# Minibinder variants against a HicB-like antitoxin

The target was the HicB-like antitoxin of toxin-antitoxin system domain-containing protein.

Target sequence: MRYPAHYIYPVVVEKADDDGIGMYFPDFPGTAILAADITDGIKRAKEMLIDILLDLEEQGKDVPKPSDPTGIDLLDPSDRIVFIEVFMPPYRDEDANKTVTKNCTLPKWLRDAGEAAGLNFSQLLQYAIKQQLGLTDKH

Starting binder: GSVEFVVKVLRRLLRELKEREPGVDEDSERAFRRFIEAFASGDPGRFERALAEVRRKFAGIFKRLLERVLDMLRERFLKLNQ

This is the structural model for those sequences.
């Protein structure tokens, strides 16, 4: 795989003169996010970063190295830096969501107990993997 | 955001586009400045005409990213001028 699965980039958060905020990615000039609050802003920033990365990947372009936060020039003393992390495989192609088999082994007592309880091992494994990768269900 | 904050954001956005994208010529810059003025005016007709011009002038530049930013700005314009 030419492009990594995980990316983390700093975003500069600007406070508006009302309760709203603005955000932009120093590493991706031409970005702008307007949001009602930080929770809304983080969601929008993740969506924008995914789009930026997909555009670069589809064009075969290099992805810039994330800036060191200490080297980012803030335009206003009230500006702050937040980190945005994205996991890209779900967004890269239609086959990304295809169900595949992964063989794994369990201690016998655990397998037997799980089967006796009627557990769905595939769903449990998916849930555990998502938790480890920091992937969230938007519910 | 207030209109003044959005204008600040738009001015930074124009500066960054000029610095990064060699395709941003004087005509494209003027179209973007007219868009900033149209946003500030609060006039829906003026805004929509200026938005359409920016879409035409910047069509070859970061299509997915730019369209997302322009859609966000249209949404904010409608909200501020309800």
């Amino acid at each position: 795989m030419r492009y990594p699965a995980h990316y983390i980039y700093p975003v500069v958060v600007e406070k508006a003169d009302d309760d709203g905020i603005g955000m932009y990615f120093p590493d991706f000039p031409g970005t702008a996010i307007l949001a009602a609050d930080i929770t809304d802003g983080i969601k929008r920033a993740k969506e924008m970063l995914i789009d930026i990365l997909l555009d670069l990947e589809e064009q075969g372009k290099d992805v810039p190295k994330p800036s060191d936060p200490t080297g980012i020039d803030l335009l206003d003393p009230s500006d702050r830096i937040v980190f945005i992390e994205v996991f890209m495989p779900p967004y890269r192609d239609e086959d990304a969501n295809k169900t595949v088999t992964k063989n794994c082994t369990l201690p016998k007592w655990l397998r037997d107990a799980g089967e006796a309880a009627g557990l769905n091992f595939s769903q449990l494994l998916q849930y555990a993997i998502k938790q480890q990768l920091g992937l969230t269900d938007k519910h | 955001g207030s209109v003044e904050f959005v204008v600040k954001v738009l001015r930074r956005l124009l500066r960054e586009l000029k610095e990064r994208e060699p395709g941003v010529d004087e005509d494209s810059e003027r179209a973007f400045r007219r868009f900033i003025e149209a946003f500030a005016s609060g006039d829906p007709g003026r805004f929509e005409r200026a938005l359409a011009e920016v879409r035409r002038k910047f069509a070859g530049i970061f299509k997915r990213l730019l369209e997302r930013v322009l859609d966000m700005l249209r949404e904010r314009f409608l909200k501020l001028n309800q």

Nothing here was measured: every structure and outcome was a computational prediction.

## G1M

The binder's G1 made a backbone hydrogen bond to target D18. With G1M, the complex was predicted to form more readily, and this mutant became the baseline. M1 kept that bond, added one to target D19 and rested against A16, G20, I21 and L34, probably covering nonpolar surface that glycine left bare.

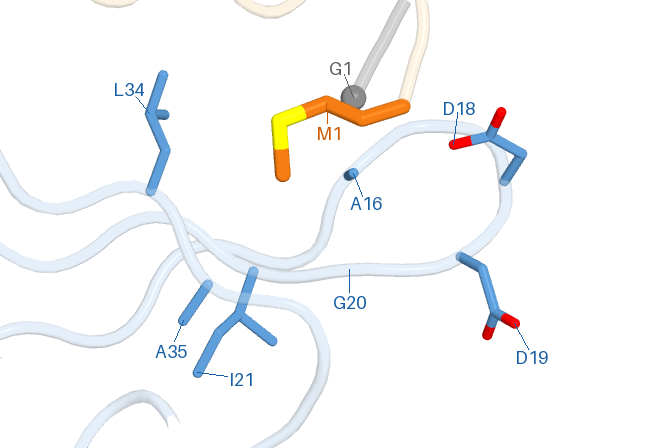
G1M (old side chain gray, new orange) with target A16, D18, I21 and L34 (blue). Here and below, any dashes link polar atoms that lie close in one sampled model; the discussion ignores those that don't recur across predictions.

## K8R+R12H+L17V+R68I

Binder R12 touched target Y24 and T31, L17 met G30, R68 formed salt bridges with E47 and D51, and K8 had no lasting partner. The edits sharply lowered predicted affinity. H12 lay against target Y24 and L75 without bonding to T31, and I68 could not pair with the acids; either loss may have mattered.

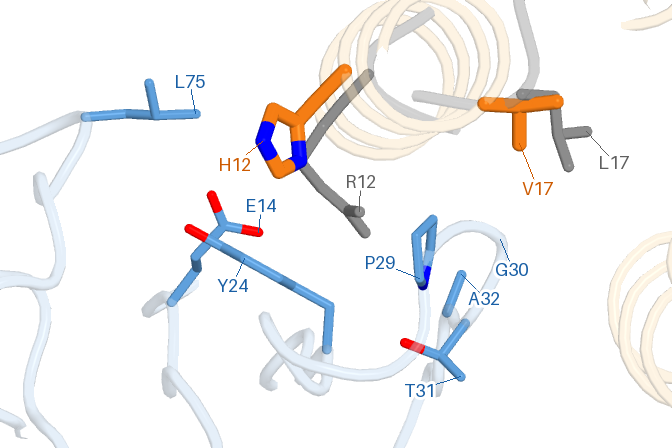
R12H and L17V with target Y24, G30, T31 and L75.

## R12V+R20V

Binder R12 and R20 hydrogen-bonded to the target backbone at T31 and P26, respectively. Following these edits, modelled binding was far worse than the baseline's. V20 still reached target P29, but V12 held no contact, suggesting that valine was too short there.

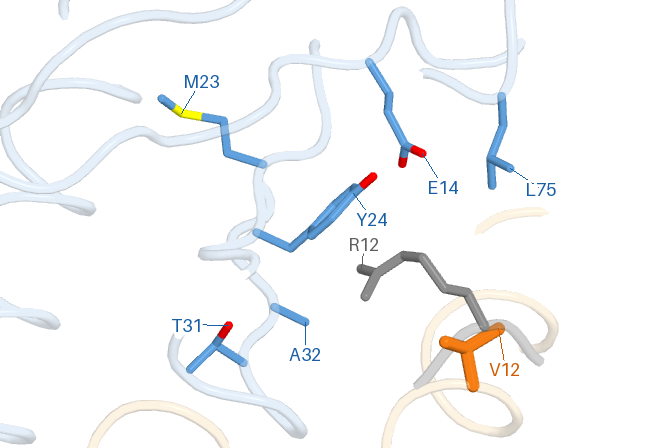
R12V with target E14, Y24 and T31.

## S2Y+L17S

Binder S2 grazed target D17 and D18, while L17 covered G30. This mutant was predicted to form the complex far less readily. Its placement on the target was too uncertain for contacts to explain why.

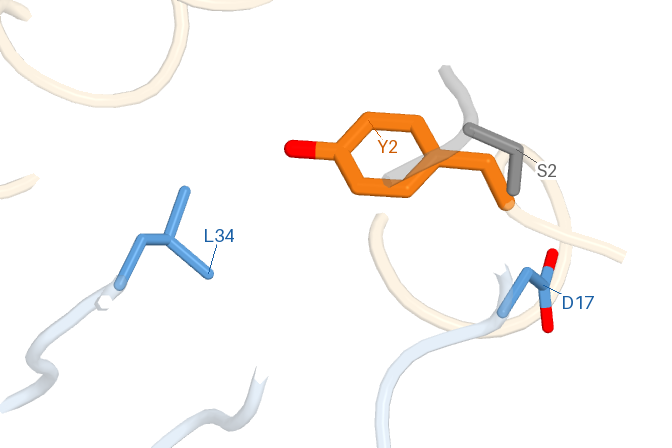
S2Y with target D17 and L34.

## R20N+L73V

Binder R20 reached target P26 and P29, and L73 brushed L34. The pair raised predicted affinity and was carried forward. N20 kept the P29 contact, V73 remained marginal, and binder R64 gained a salt bridge to target D55. The edited sites offered no clear explanation.

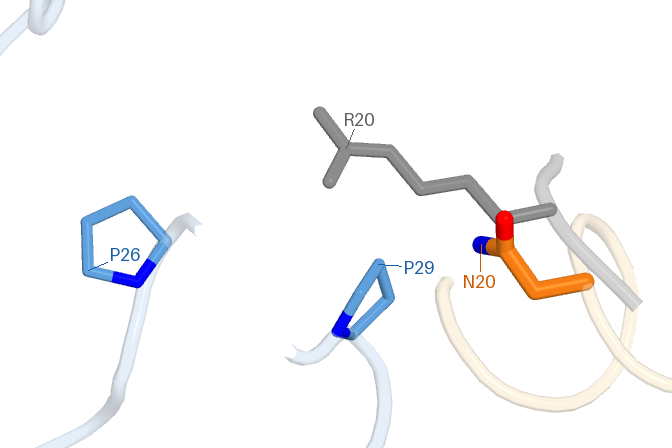
R20N with target P26 and P29.

## R12H+E16Y

Binder R12 now paired with target E14 and leaned on Y24, while E16 touched P29 and bonded to the G30 backbone. After the edits, predicted binding was far worse. The binder shifted, H12 only skimmed target P29 and G30, and Y16 kept just P29. The lost polar bonds may have held helix 1 in position.

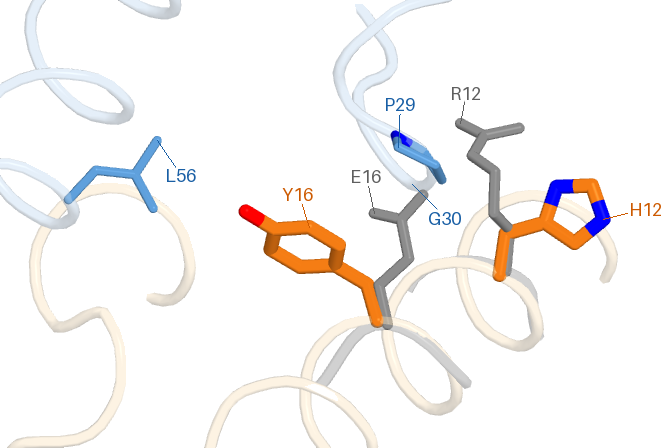
R12H and E16Y with target P29 and G30, the old binder laid onto the new pose.

## R12I+M72Y

Binder R12 engaged target E14 and Y24, and M72 sat against I33, L34 and R44. The edited complex was expected to form much less readily. No reliable arrangement emerged, so lost charge and added bulk remained only possible causes.

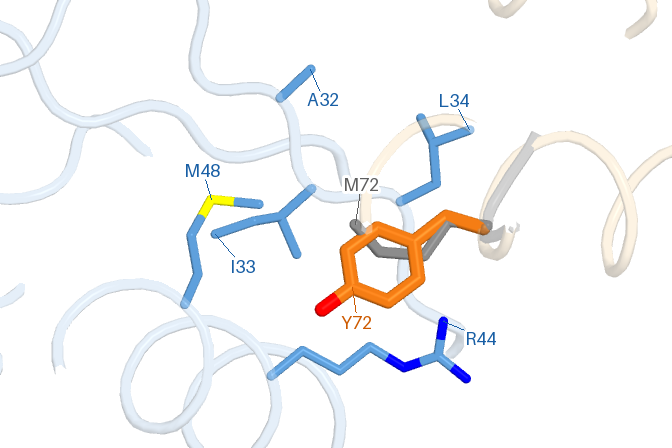
M72Y with target I33, L34 and R44.

## R12A+N20V+R68N+M72L

Binder R12 paired with target E14, and R68 with E47 and D51; N20 touched P29, and M72 met I33, L34 and R44. Computed affinity fell far below baseline. A12 lost contact and N68 only hydrogen-bonded to target D51, whereas V20 and L72 kept most of the old packing. Removing the arginines seemed the likeliest cause.

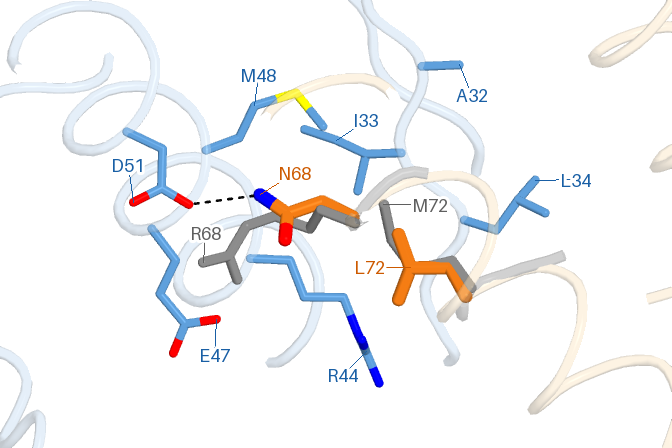
M72L and R68N with target I33, R44, E47 and D51.

## V69A

Binder V69, in helix 4, rested on target A32. Following V69A, the target was predicted to be bound about as well, and the baseline stayed unchanged. A69 only grazed target A32 and M48, suggesting that valine's extra bulk contributed little.

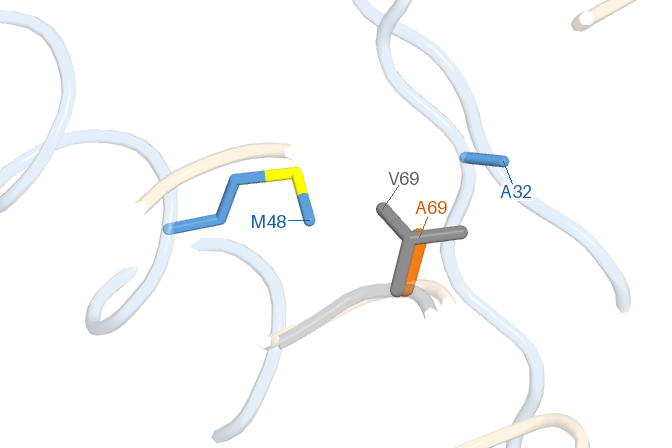
V69A with target A32 and M48.

## V9R+R68V

Binder V9 touched target L34, and R68 spanned E47, M48 and D51. With these edits, the complex was predicted to form less readily. R9 gained a salt bridge to target E14, but V68 merely brushed M48. The new charge pair apparently did not repay the lost contacts.

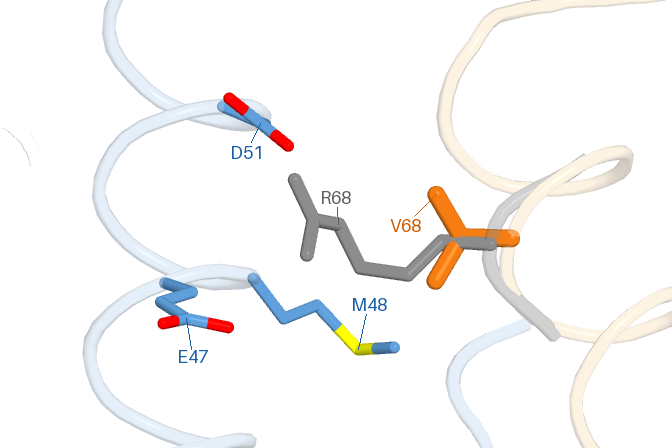
R68V with target E47, M48 and D51.

## L65N+R76E

Binder L65 lay against target T31, M48 and I52, and R76 skimmed L34. The edits raised modelled affinity and joined the baseline. N65 retained target M48 and I52, E76 settled against L34, and binder R12 regained its bond to the T31 backbone. A subtle reseating may have helped, though neither edit was tested alone.

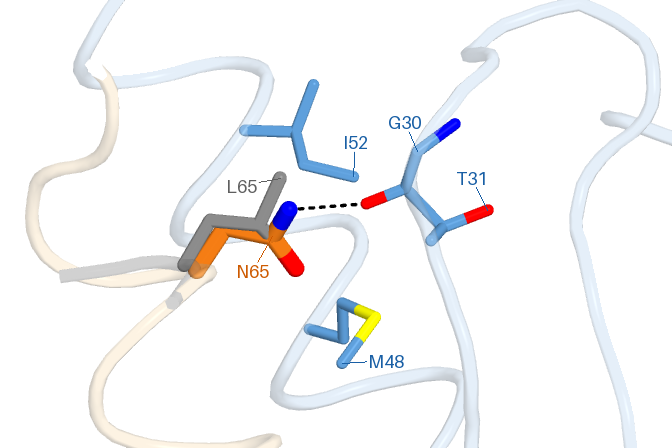
L65N with target T31, M48 and I52.

## M1H+L13T

Binder M1 contacted target D18, G20 and L34, and L13 covered G30, T31 and A32. Predicted binding was worse after the edits. H1 added hydrogen bonds to the target backbone at I21 and A35, but T13 reached only G30, so lost nonpolar packing may have outweighed them.

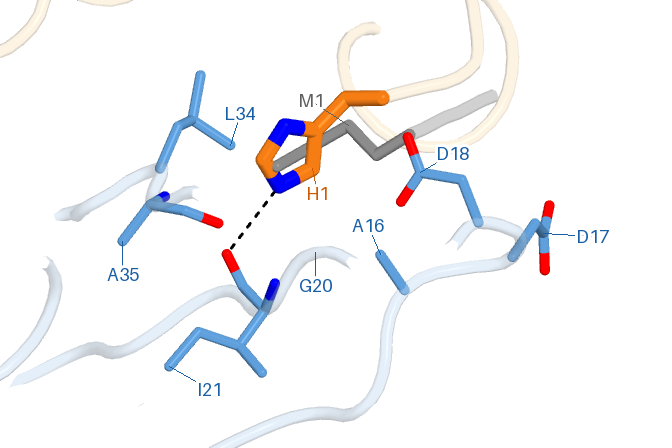
M1H with target D18, I21, L34 and A35.

## M1H+R64Y

Binder M1 bonded to target D18, and R64 formed salt bridges with D55 and E58. This mutant was expected to form the complex far less readily. H1 bonded to target I21 and A35 instead, while Y64 turned toward F28, P29, T31 and I52. Leaving the acidic patch was plausibly costly.

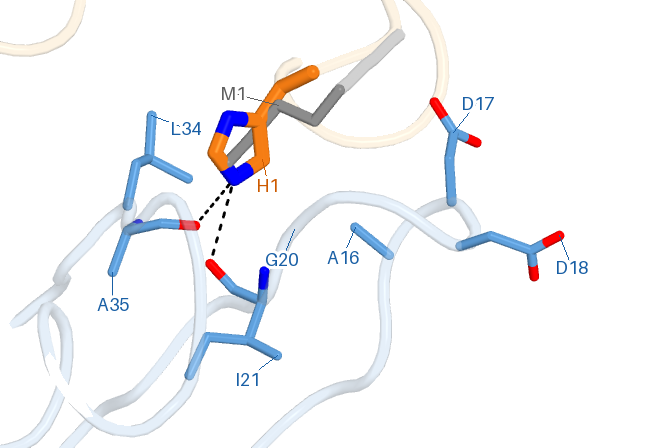
M1H with target I21, L34 and A35.

## M1R+R68E

Binder M1 rested on target G20 and L34, and R68 paired with E47 and D51. The edits greatly lowered predicted affinity. R1 kept only the backbone bond to target D18, and E68 put a negative charge beside D51, probably replacing attraction with repulsion.

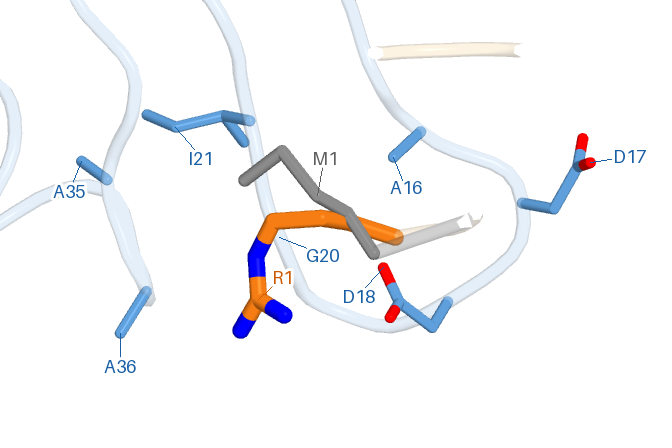
M1R with target D17, D18 and G20.

## S2T+R12D

Binder S2 hydrogen-bonded to target D17, and R12 contacted Y24 and T31. Following the edits, modelled binding was worse than the baseline's. T2 lost the bonds to target D17, and D12 sat near E14, where like charges presumably repelled.

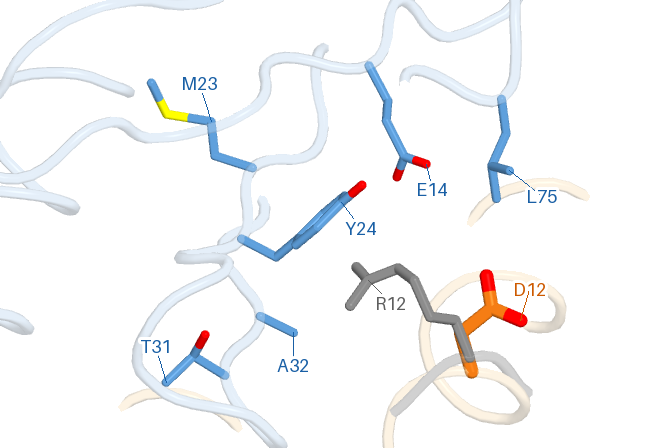
R12D with target E14, Y24 and T31.

## M1W+F62H

Binder M1 touched target D18, G20 and L34, while loop residue F62 had no stable target partner. The edited complex was predicted to form far less readily. W1 extended to target I21, A35 and A36, H62 stayed unengaged, and binder R12 lost its T31 bond. These contacts did not readily explain so large a drop.

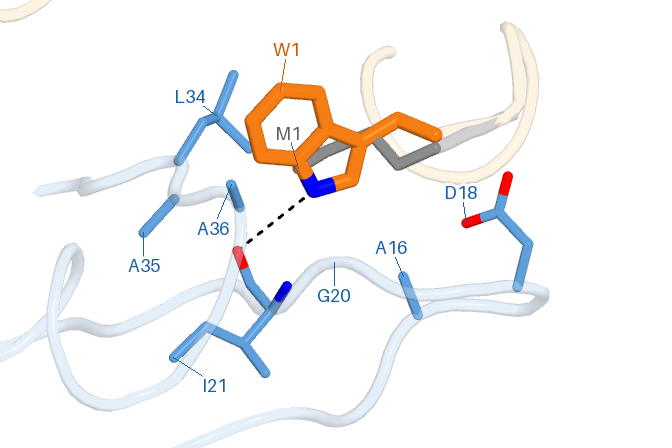
M1W with target I21, L34, A35 and A36.

## K63Y+L66H+E67Y+V69A

Binder K63 grazed target D55, V69 met A32, and L66 and E67 lacked steady partners. Together the edits raised predicted affinity and became the baseline. Y63 lay against target D55 and hydrogen-bonded to Q59, H66 bonded to the G30 backbone, A69 kept A32, and Y67 remained free. Since V69A alone had been neutral earlier, the other edits probably supplied the gain.

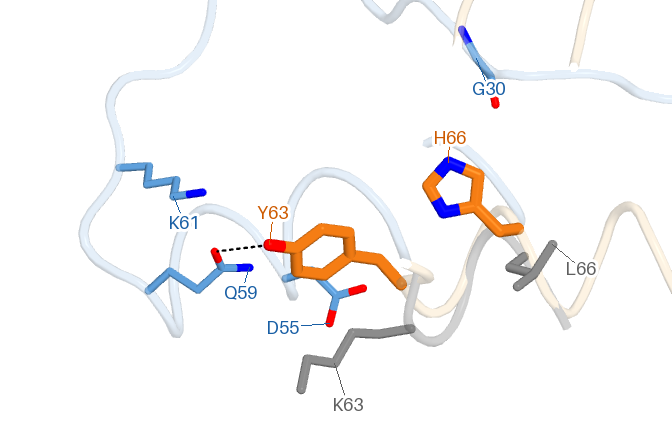
K63Y and L66H with target G30, D55 and Q59.

## F5R+Y63Q+R64K+E75L

Binder F5 nestled among target E14, K15, A16, I21 and G22; Y63 bonded to Q59, R64 paired with D55 and E58, and E75 with R44. Predicted binding was far worse after the edits. The binder shifted, R5 moved to target D19 and L34, K64 merely touched D55, and Q63 and L75 disengaged. Any of these changes could have contributed.

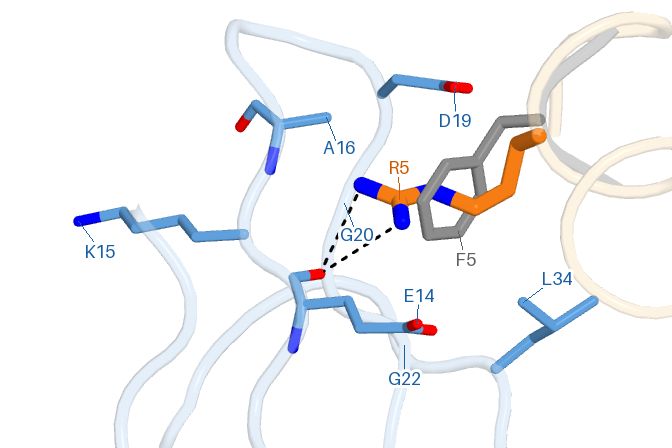
F5R with target E14, A16, D19 and L34.

## The best design and what the predictions favored

The best design carried G1M+R20N+K63Y+L65N+L66H+E67Y+V69A+L73V+R76E and was predicted to bind far better than the start.

Final binder: MSVEFVVKVLRRLLRELKENEPGVDEDSERAFRRFIEAFASGDPGRFERALAEVRRKFAGIFYRNHYRALDMVREEFLKLNQ

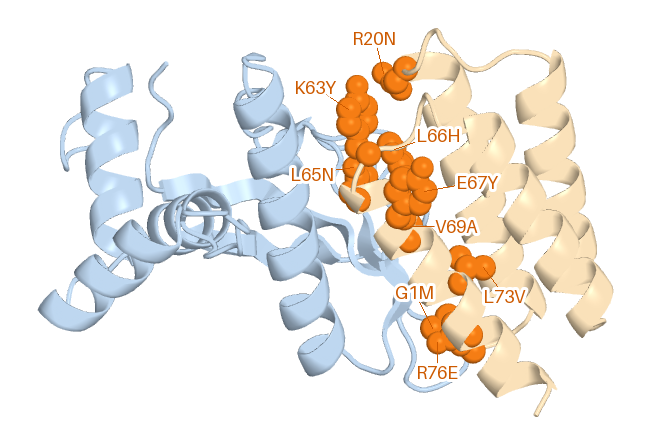
The final complex, with the target pale blue, the binder pale orange and side chains changed from the start as orange spheres.

The predictions favored binder arginines facing the target's acids: R12 by E14 and Y24, R64 by D55 and E58, and R68 by E47 and D51. Every mutant that replaced one fared worse, although each also carried other edits.

They also favored methionine over glycine at binder position 1, the only gain traced to a single edit. The best design kept nonpolar side chains on the target's strands, with F5 near I21 and G22, and V6, V9 and M72 around L34. Polar contacts completed it: binder E16 and H66 to the target's G30 backbone, Y63 to Q59, and E75 to R44.

The modelled results argued against short or acidic side chains at binder positions 12 and 68, and against assuming that extra contacts at position 1 would make a better design.